Mutating a nanobody against a bacterial YdhG-like protein

The target is a bacterial YdhG-like domain-containing protein. Its site spans strands, loops and parts of helices, mixing aromatic side chains with lysines and arginines. All structures and effects described here are a model's predictions, plausible but not verified by measurement.

Target sequence: MLRNANSKSNDVLPGGVDEYIEKCPKDVQVRLTDIRIAIQAAAPGSTETVSYFQMPGYFYEGYDYNGMFAWFSFKKPHVRLHVRPPVLEDNKEDLGGYASTKAIVSFPVDRAIPKILVKKLVKASIKAMKQKNESA

Starting nanobody: EVQLVESGGGLVQAGGSLRLFCAASGFTVSNTYIAWLRQAPGKRREWVALIDDDGDTKYADSVKDRFTISRDNAKNTVSLQMNSLKPEDTAIYFCARRDDLFQVLWGQGTQVTVSS

Co-folded model of the target and the binder:
């Protein structure tokens, strides 16, 4: 079958990140904003959207949805950064006591966001995204 | 080998119910984010419901309390129970997977038509 209904024609959805943050409690808004700013600083020129999985996410123009490299979300009592495997595993010593999975690191809402760490992880995730897309 | 297949669509009167199924092959649904989306004629694809890798669920405001997403790991399926259906629910319904590699896989879609 030659049908690929989900290529680039209808899949890119704009915006929604402001609205996502505004629906969260005020203390959470502060933390999500810090993560957002850190991602944008690590990924100049990227586009942000809240799309099919209801998470603010980041990609560069010219990549499809599968080229996204970072997301953030709120899951009480944490704010979460999502990055591409194996970024978290490769940087495990930098994660300290933060809870993590293969793709998610969790930051307590009641503490400041480690912005330098976030930037490092996002830059590593961009590199991982580019390597996977070039290998495909 | 890796695919999602939707089923359970059809024609139903307003106020009725349908259950959609999303069957996965080539991967397991237990470690993935699964979403249902829908696309009405002339409209862009919109999100309906999500079940995450921990089993937490989220719903669009327009379907909250009427639709229920659930996962059956033993059958490797995700379902969408749709109650109190309205004509504005008429659409092609798609399931989509995002895994821990951030790849999105789409099903082919199933038509739901709600007549007044």
């Amino acid at each position: 079958m030659l049908r690929n209904a989900n290529s680039k024609s209808n899949d890119v959805l704009p915006g929604g990140v402001d609205e996502y943050i505004e629906k969260c409690p005020k203390d959470v808004q502060v933390r999500l904003t810090d993560i957002r700013i850190a991602i944008q600083a690590a990924a100049p020129g990227s586009t942000e959207t809240v799309s099919y999985f209801q998470m603010p996410g980041y990609f560069y123009e010219g990549y499809d949805y599968n080229g996204m490299f970072a997301w953030f979300s709120f899951k009480k009592p944490h704010v979460r950064l999502h990055v591409r495997p194996p970024v978290l595993e490769d940087n495990k010593e930098d994660l300290g006591g933060y809870a993590s999975t293969k793709a998610i690191v969790s930051f307590p809402v009641d503490r400041a966001i480690p912005k330098i760490l976030v930037k490092k992880l996002v830059k590593a995730s961009i590199k991982a995204m580019k390597q996977k897309n070039e290998s495909a | 080998e890796v695919q999602l297949v939707e089923s359970g669509g059809g024609l139903v009167q307003a106020g009725g119910s349908l259950r959609l199924f999303c069957a996965a092959s080539g991967f397991t649904v237990s470690n993935t984010y699964i979403a249902w989306l829908r696309q009405a004629p002339g409209k862009r694809r919109e999100w309906v419901a999500l079940i995450d890798d921990d089993g937490d669920t989220k719903y669009a405001d327009s379907v909250k309390d009427r639709f229920t997403i659930s996962r059956d790991n033993a059958k490797n399926t995700v379902s969408l129970q749709m109650n109190s259906l309205k004509p504005e629910d008429t659409a092609i319904y798609f399931c989509a997977r995002r895994d821990d590699l951030f790849q999105v896989l789409w099903g082919q879609g199933t038509q739901v038509t709600v007549s007044s």

Numbering is sequential along each chain and follows no antibody scheme. Initially, the binder's CDR2 loop faces target Lys75, CDR3 reaches target Tyr65, Trp71 and Pro85, and CDR1 and the framework help cover target Tyr52 through Met55. Each variant is made from the best design so far, the incumbent.

The first variant changes tyrosine 33 to arginine in CDR1, aspartate 54 to proline in CDR2 and phenylalanine 102 to leucine in CDR3. Predicted binding is greatly reduced. The original residues respectively touch target Met55, pair with Lys75 and nestle among Trp71, His82 and their neighbors. The variant cannot be placed reliably, and no single mutation can be blamed.

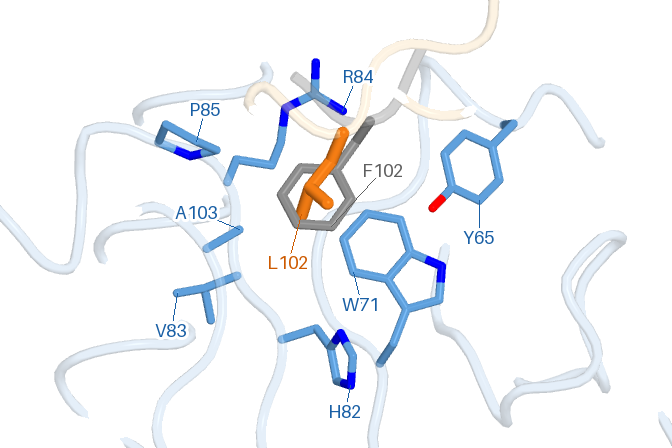
Phenylalanine 102 to leucine, with the old side chain gray, the new one orange, and target residues including Trp71 and His82 blue. Here and below, any dashes link polar atoms that lie close in one sampled model; a bond that most other predictions lack is treated as absent in the text.

Changing aspartate 52 to glutamate in CDR2 and phenylalanine 102 to methionine is computed to be unfavorable. Both keep their general chemistry, acidic beside target Lys75 and hydrophobic beside target Trp71, but without a dependable pose the contacts offer no explanation.

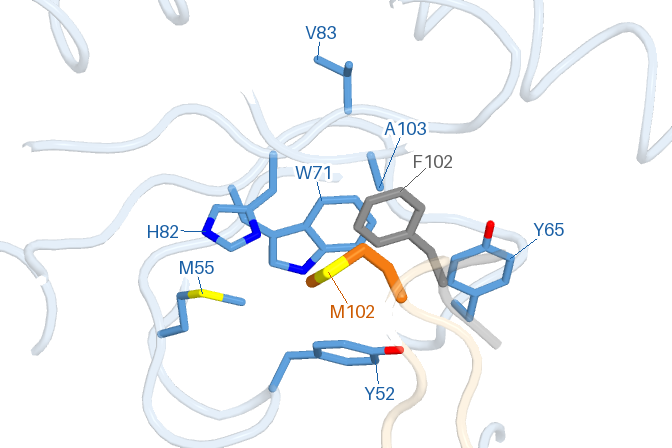
Phenylalanine 102 to methionine, near target Trp71, His82 and Ala103.

Within CDR3, aspartate 100 to glutamate, phenylalanine 102 to methionine and glutamine 103 to aspartate are together predicted to boost binding. Binder position 100 still only grazes the target, and Met102 keeps part of the ring's packing, against target Trp71 and Ala103. Where the glutamine made little contact, Asp103 forms salt bridges with target Arg84 and Lys132, a plausible source of the gain. All three mutations enter the incumbent.

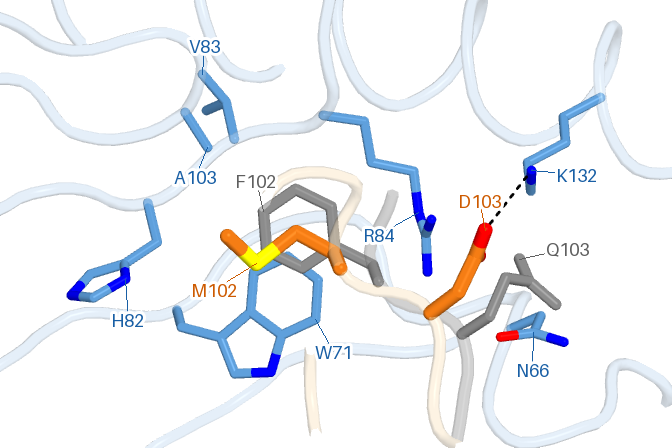
Phenylalanine 102 to methionine and glutamine 103 to aspartate, with target Trp71, Arg84 and Lys132.

Mutating aspartate 103 to leucine reduces predicted binding. The salt bridges vanish and the nanobody docks differently, with the leucine just brushing target Phe53. This supports a role for negative charge here.

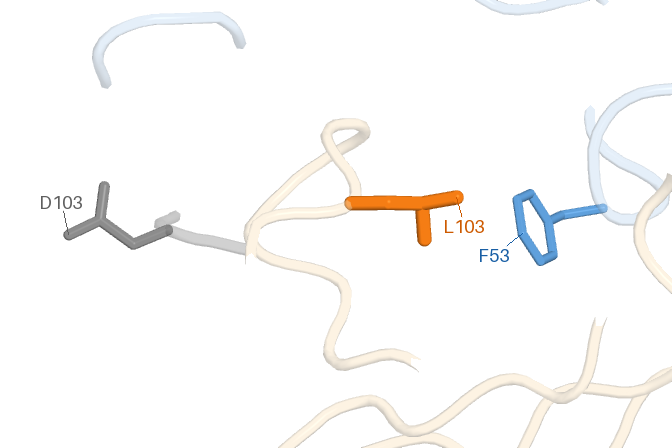
Aspartate 103 to leucine near target Phe53, with the old binder overlaid on the new pose.

A variant combining leucine 50 to tyrosine, aspartate 54 to asparagine and leucine 101 to valine is far inferior by the score. In CDR3, Val101 still rests on target Pro85. CDR2, however, loses both Leu50's packing on target Phe53 and Gln54 and Asp54's bridge to target Lys75, making it the likelier source of trouble.

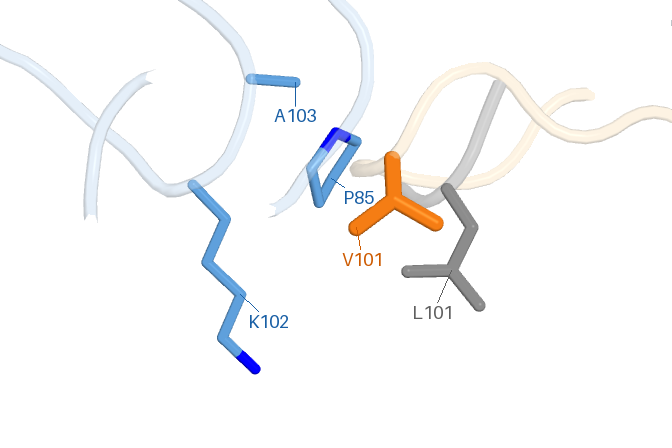
Leucine 101 to valine, beside target Pro85, Lys102 and Ala103.

In CDR2, aspartate 56 to serine is predicted to diminish binding. The short, neutral serine gives up the salt bridge to target Lys75 and finds no lasting partner, suggesting that this charge pair matters.

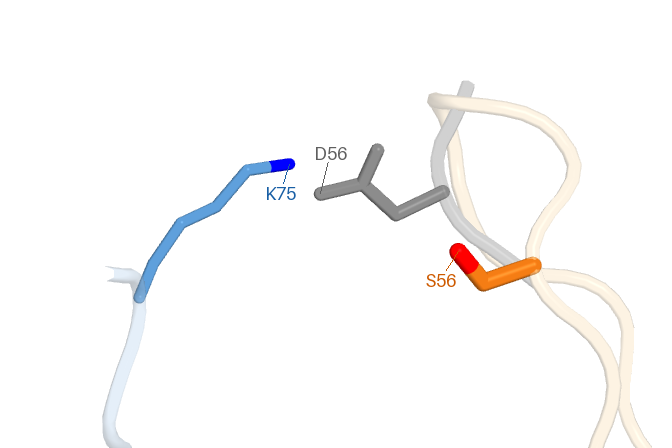
Aspartate 56 to serine, beside target Lys75.

With aspartate 54 to glutamine and valine 104 to arginine, predicted binding is sharply reduced. No trustworthy pose emerges. Besides removing an acid near target Lys75, the variant puts a long, charged side chain where CDR3's compact valine lay against target Phe53 and Tyr65, probably a poor fit.

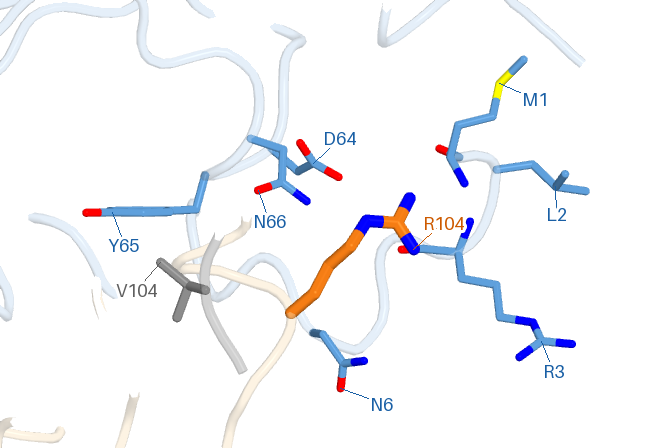
Valine 104 to arginine, overlaid on the earlier pose near target Asp64, Tyr65 and Asn66.

The combination of aspartate 56 to isoleucine, arginine 98 to tyrosine and methionine 102 to aspartate is computed to be strongly unfavorable. In the incumbent, CDR3's Arg98 lies against target Phe53 and Met55 and hydrogen-bonds to His82. The other mutations remove a partner of target Lys75 and bring charge toward target Trp71. Any could contribute, and the new pose is uncertain.

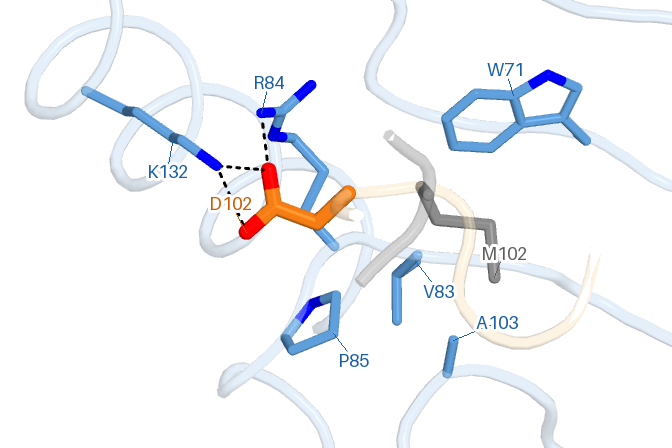
Methionine 102 to aspartate, with target Trp71, Arg84 and Ala103.

On its own, arginine 98 to phenylalanine is inferior by the score. The ring meets target Phe53 and Tyr65 but cannot supply the hydrogen bond to His82. The pose shifts, and binder Tyr33 leaves target Phe53 and Met55. Arginine's long stem and polar tip apparently suit this spot better.

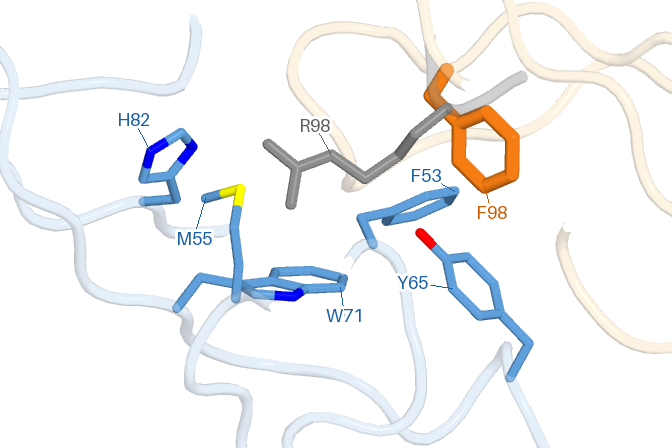
Arginine 98 to phenylalanine, among target Phe53, Tyr65 and His82.

Changing aspartate 54 to serine leaves predicted binding essentially unchanged. Its salt bridge to target Lys75 fades to a glancing contact, but binder Asp52 and Asp56 may be enough to satisfy that lysine. The incumbent keeps Asp54.

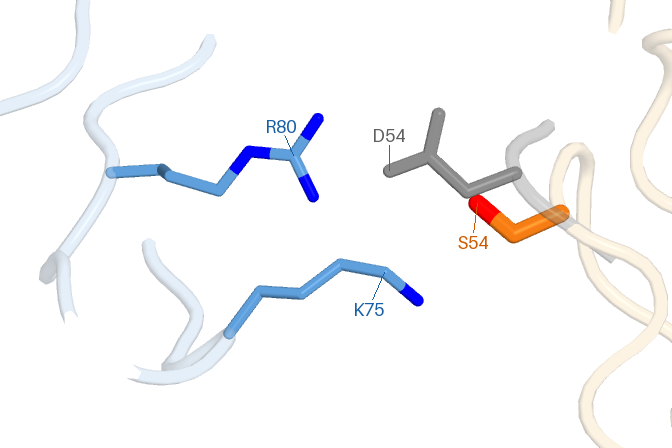
Aspartate 54 to serine, near target Lys75 and Arg80.

Pairing leucine 50 to glycine with aspartate 56 to asparagine is predicted to diminish binding. Glycine has no side chain to cover target Phe53 and Gln54, and asparagine has no charge for target Lys75. The nanobody shifts, and its Asp54 also loses that lysine.

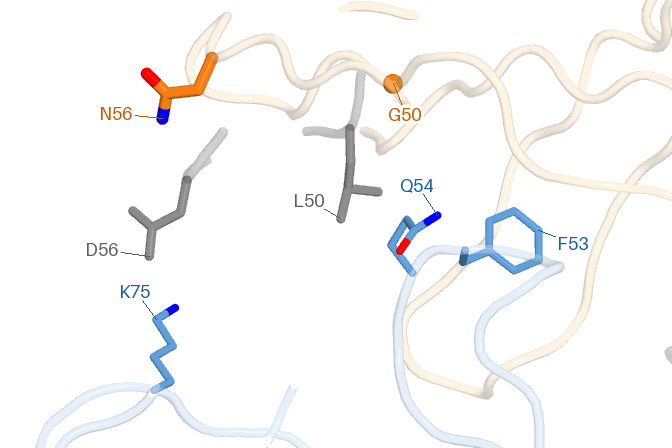
Leucine 50 to glycine and aspartate 56 to asparagine, with target Phe53, Gln54 and Lys75.

Leucine 50 to asparagine with aspartate 54 to glutamine is computed to be unfavorable. Neither amide holds its predecessor's contacts, and a shift brings binder Asp61 near the like-charged target Glu19. Since position 54 tolerates serine, losing the leucine is the more likely cause.

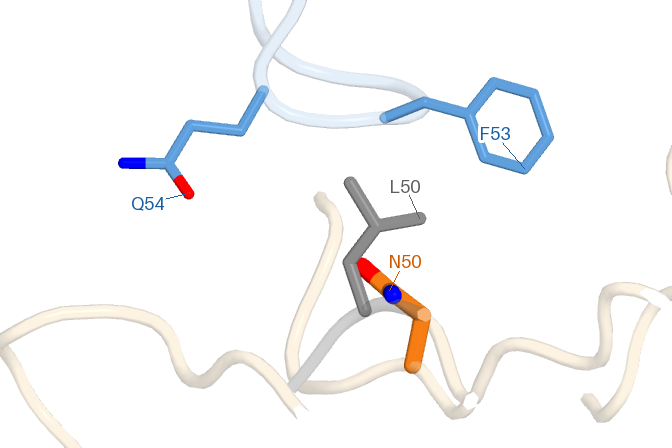
Leucine 50 to asparagine, beside target Phe53 and Gln54.

After mutation of arginine 98 to leucine, predicted binding is reduced. Leucine retains contact with target Phe53 but loses Met55 and the hydrogen bond to His82, and the pose moves. As with phenylalanine, hydrophobic packing alone seems insufficient.

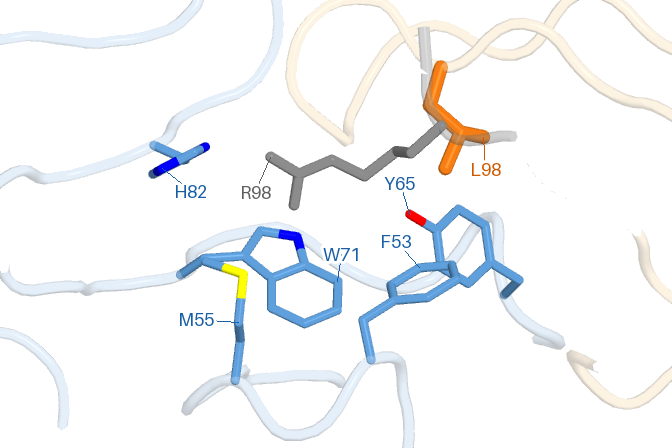
Arginine 98 to leucine, among target Phe53, Met55 and His82.

Changing methionine 102 to aspartate and valine 104 to tyrosine gives a variant far inferior by the score. Asp102 abandons target Trp71 and Ala103 and only skims Lys132, while Tyr104 loses the valine's hold on target Phe53 and Tyr65. Losing this hydrophobic packing probably accounts for the drop.

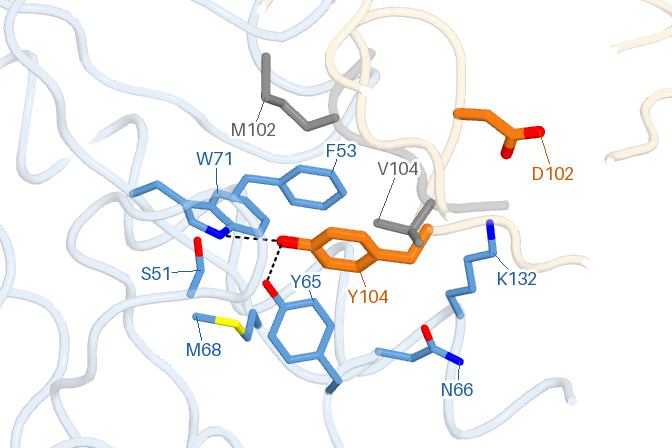
Methionine 102 to aspartate and valine 104 to tyrosine near target Phe53, Tyr65, Trp71 and Lys132, with the old binder overlaid on the new pose.

Taken alone, aspartate 52 to glutamate improves predicted binding and is carried forward. The salt bridge to target Lys75 persists, and binder Arg98 gains packing on target Tyr65. The extra methylene may let the acid reach the lysine more comfortably. Glu52 and Met102 fared worse together in the starting design, so their effect seems to depend on the surrounding sequence.

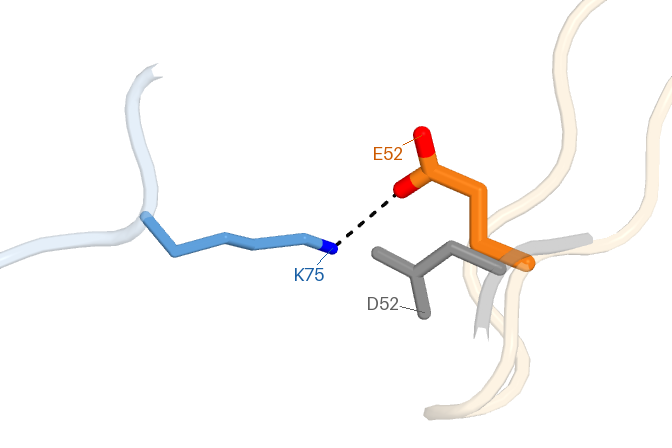
Aspartate 52 to glutamate, beside target Lys75.

Alanine 35 to valine in CDR1, together with arginine 98 to asparagine, is predicted to diminish binding greatly. Val35 still touches target Phe53, whereas Asn98 hydrogen-bonds to target Tyr65 without arginine's packing on either ring. The pose shifts and binder Tyr33 again loses target Phe53 and Met55, though the bulkier valine may share responsibility.

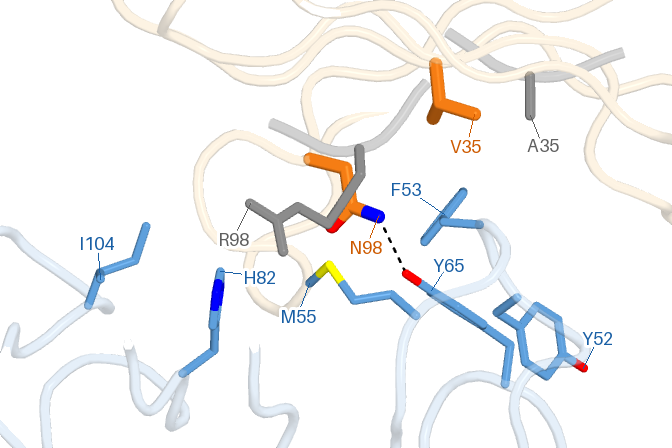
Arginine 98 to asparagine and alanine 35 to valine, with target Phe53, Met55 and Tyr65.

The variant carrying threonine 32 to leucine in CDR1 and leucine 101 to serine is superior by the score and becomes the incumbent. Position 32 has no stable target contact before or after, and Ser101 largely gives up packing on target Pro85 and Lys102, so local contacts do not explain the gain. It may be indirect, as binder Asp53 now pairs with target Arg80 and binder Met102 reaches target Arg84.

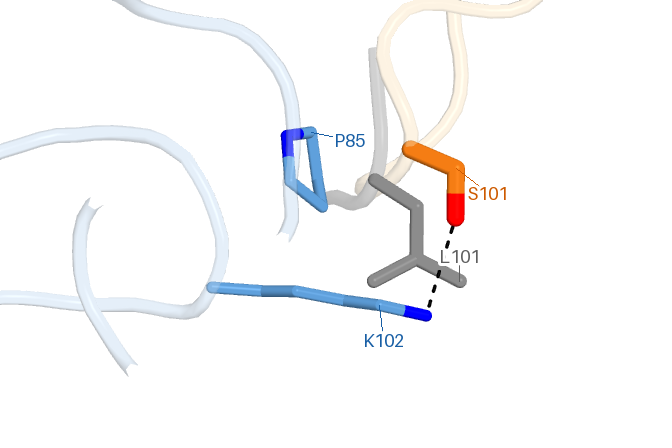
Leucine 101 to serine, beside target Pro85 and Lys102.

Mutating valine 104 to phenylalanine is computed to be unfavorable. The ring keeps target Phe53 and Tyr65 and adds Tyr52, but binder Leu50 loses target Gln54. The added bulk may disturb the fit elsewhere.

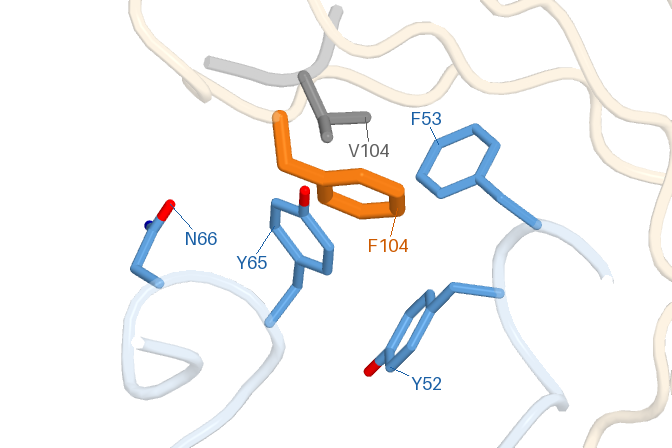
Valine 104 to phenylalanine, among target Tyr52, Phe53 and Tyr65.

The best design overall carries the new residues Leu32, Glu52, Glu100, Ser101, Met102 and Asp103. Its predicted binding is greatly improved over the start, and its interface is modelled with moderate confidence.

Final nanobody: EVQLVESGGGLVQAGGSLRLFCAASGFTVSNLYIAWLRQAPGKRREWVALIEDDGDTKYADSVKDRFTISRDNAKNTVSLQMNSLKPEDTAIYFCARRDESMDVLWGQGTQVTVSS

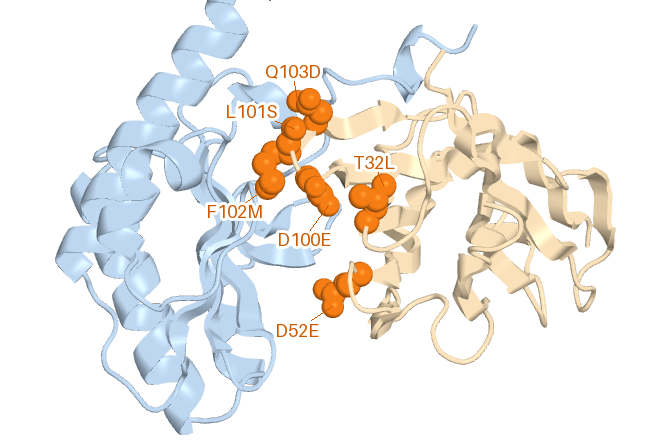
The final complex, with the target pale blue, the binder pale orange and the mutated side chains as orange spheres.

The predictions favor a binder that fits closely around target Phe53 and offers acids to the site's basic residues. Binder Tyr33, Ala35, Leu50, Arg98 and Val104 surround that ring, while framework Leu37 and Trp106 cover target Tyr52. Among the residues tried, the preference is for leucine at 50, compact valine at 104, and arginine at 98, which both packs and hydrogen-bonds. Position 102 appears to want a hydrophobic side chain such as methionine against target Trp71.

The favored acids are binder Glu52 and Asp56 facing target Lys75, Asp103 facing target Lys132, and probably Asp53 facing target Arg80, while the acid at 54 can give way to serine. The predictions argue against removing the charge at 56 or 103, replacing Arg98 or enlarging Val104. On the weaker evidence of combined mutations, they also discourage replacing Leu50 or putting aspartate at 102.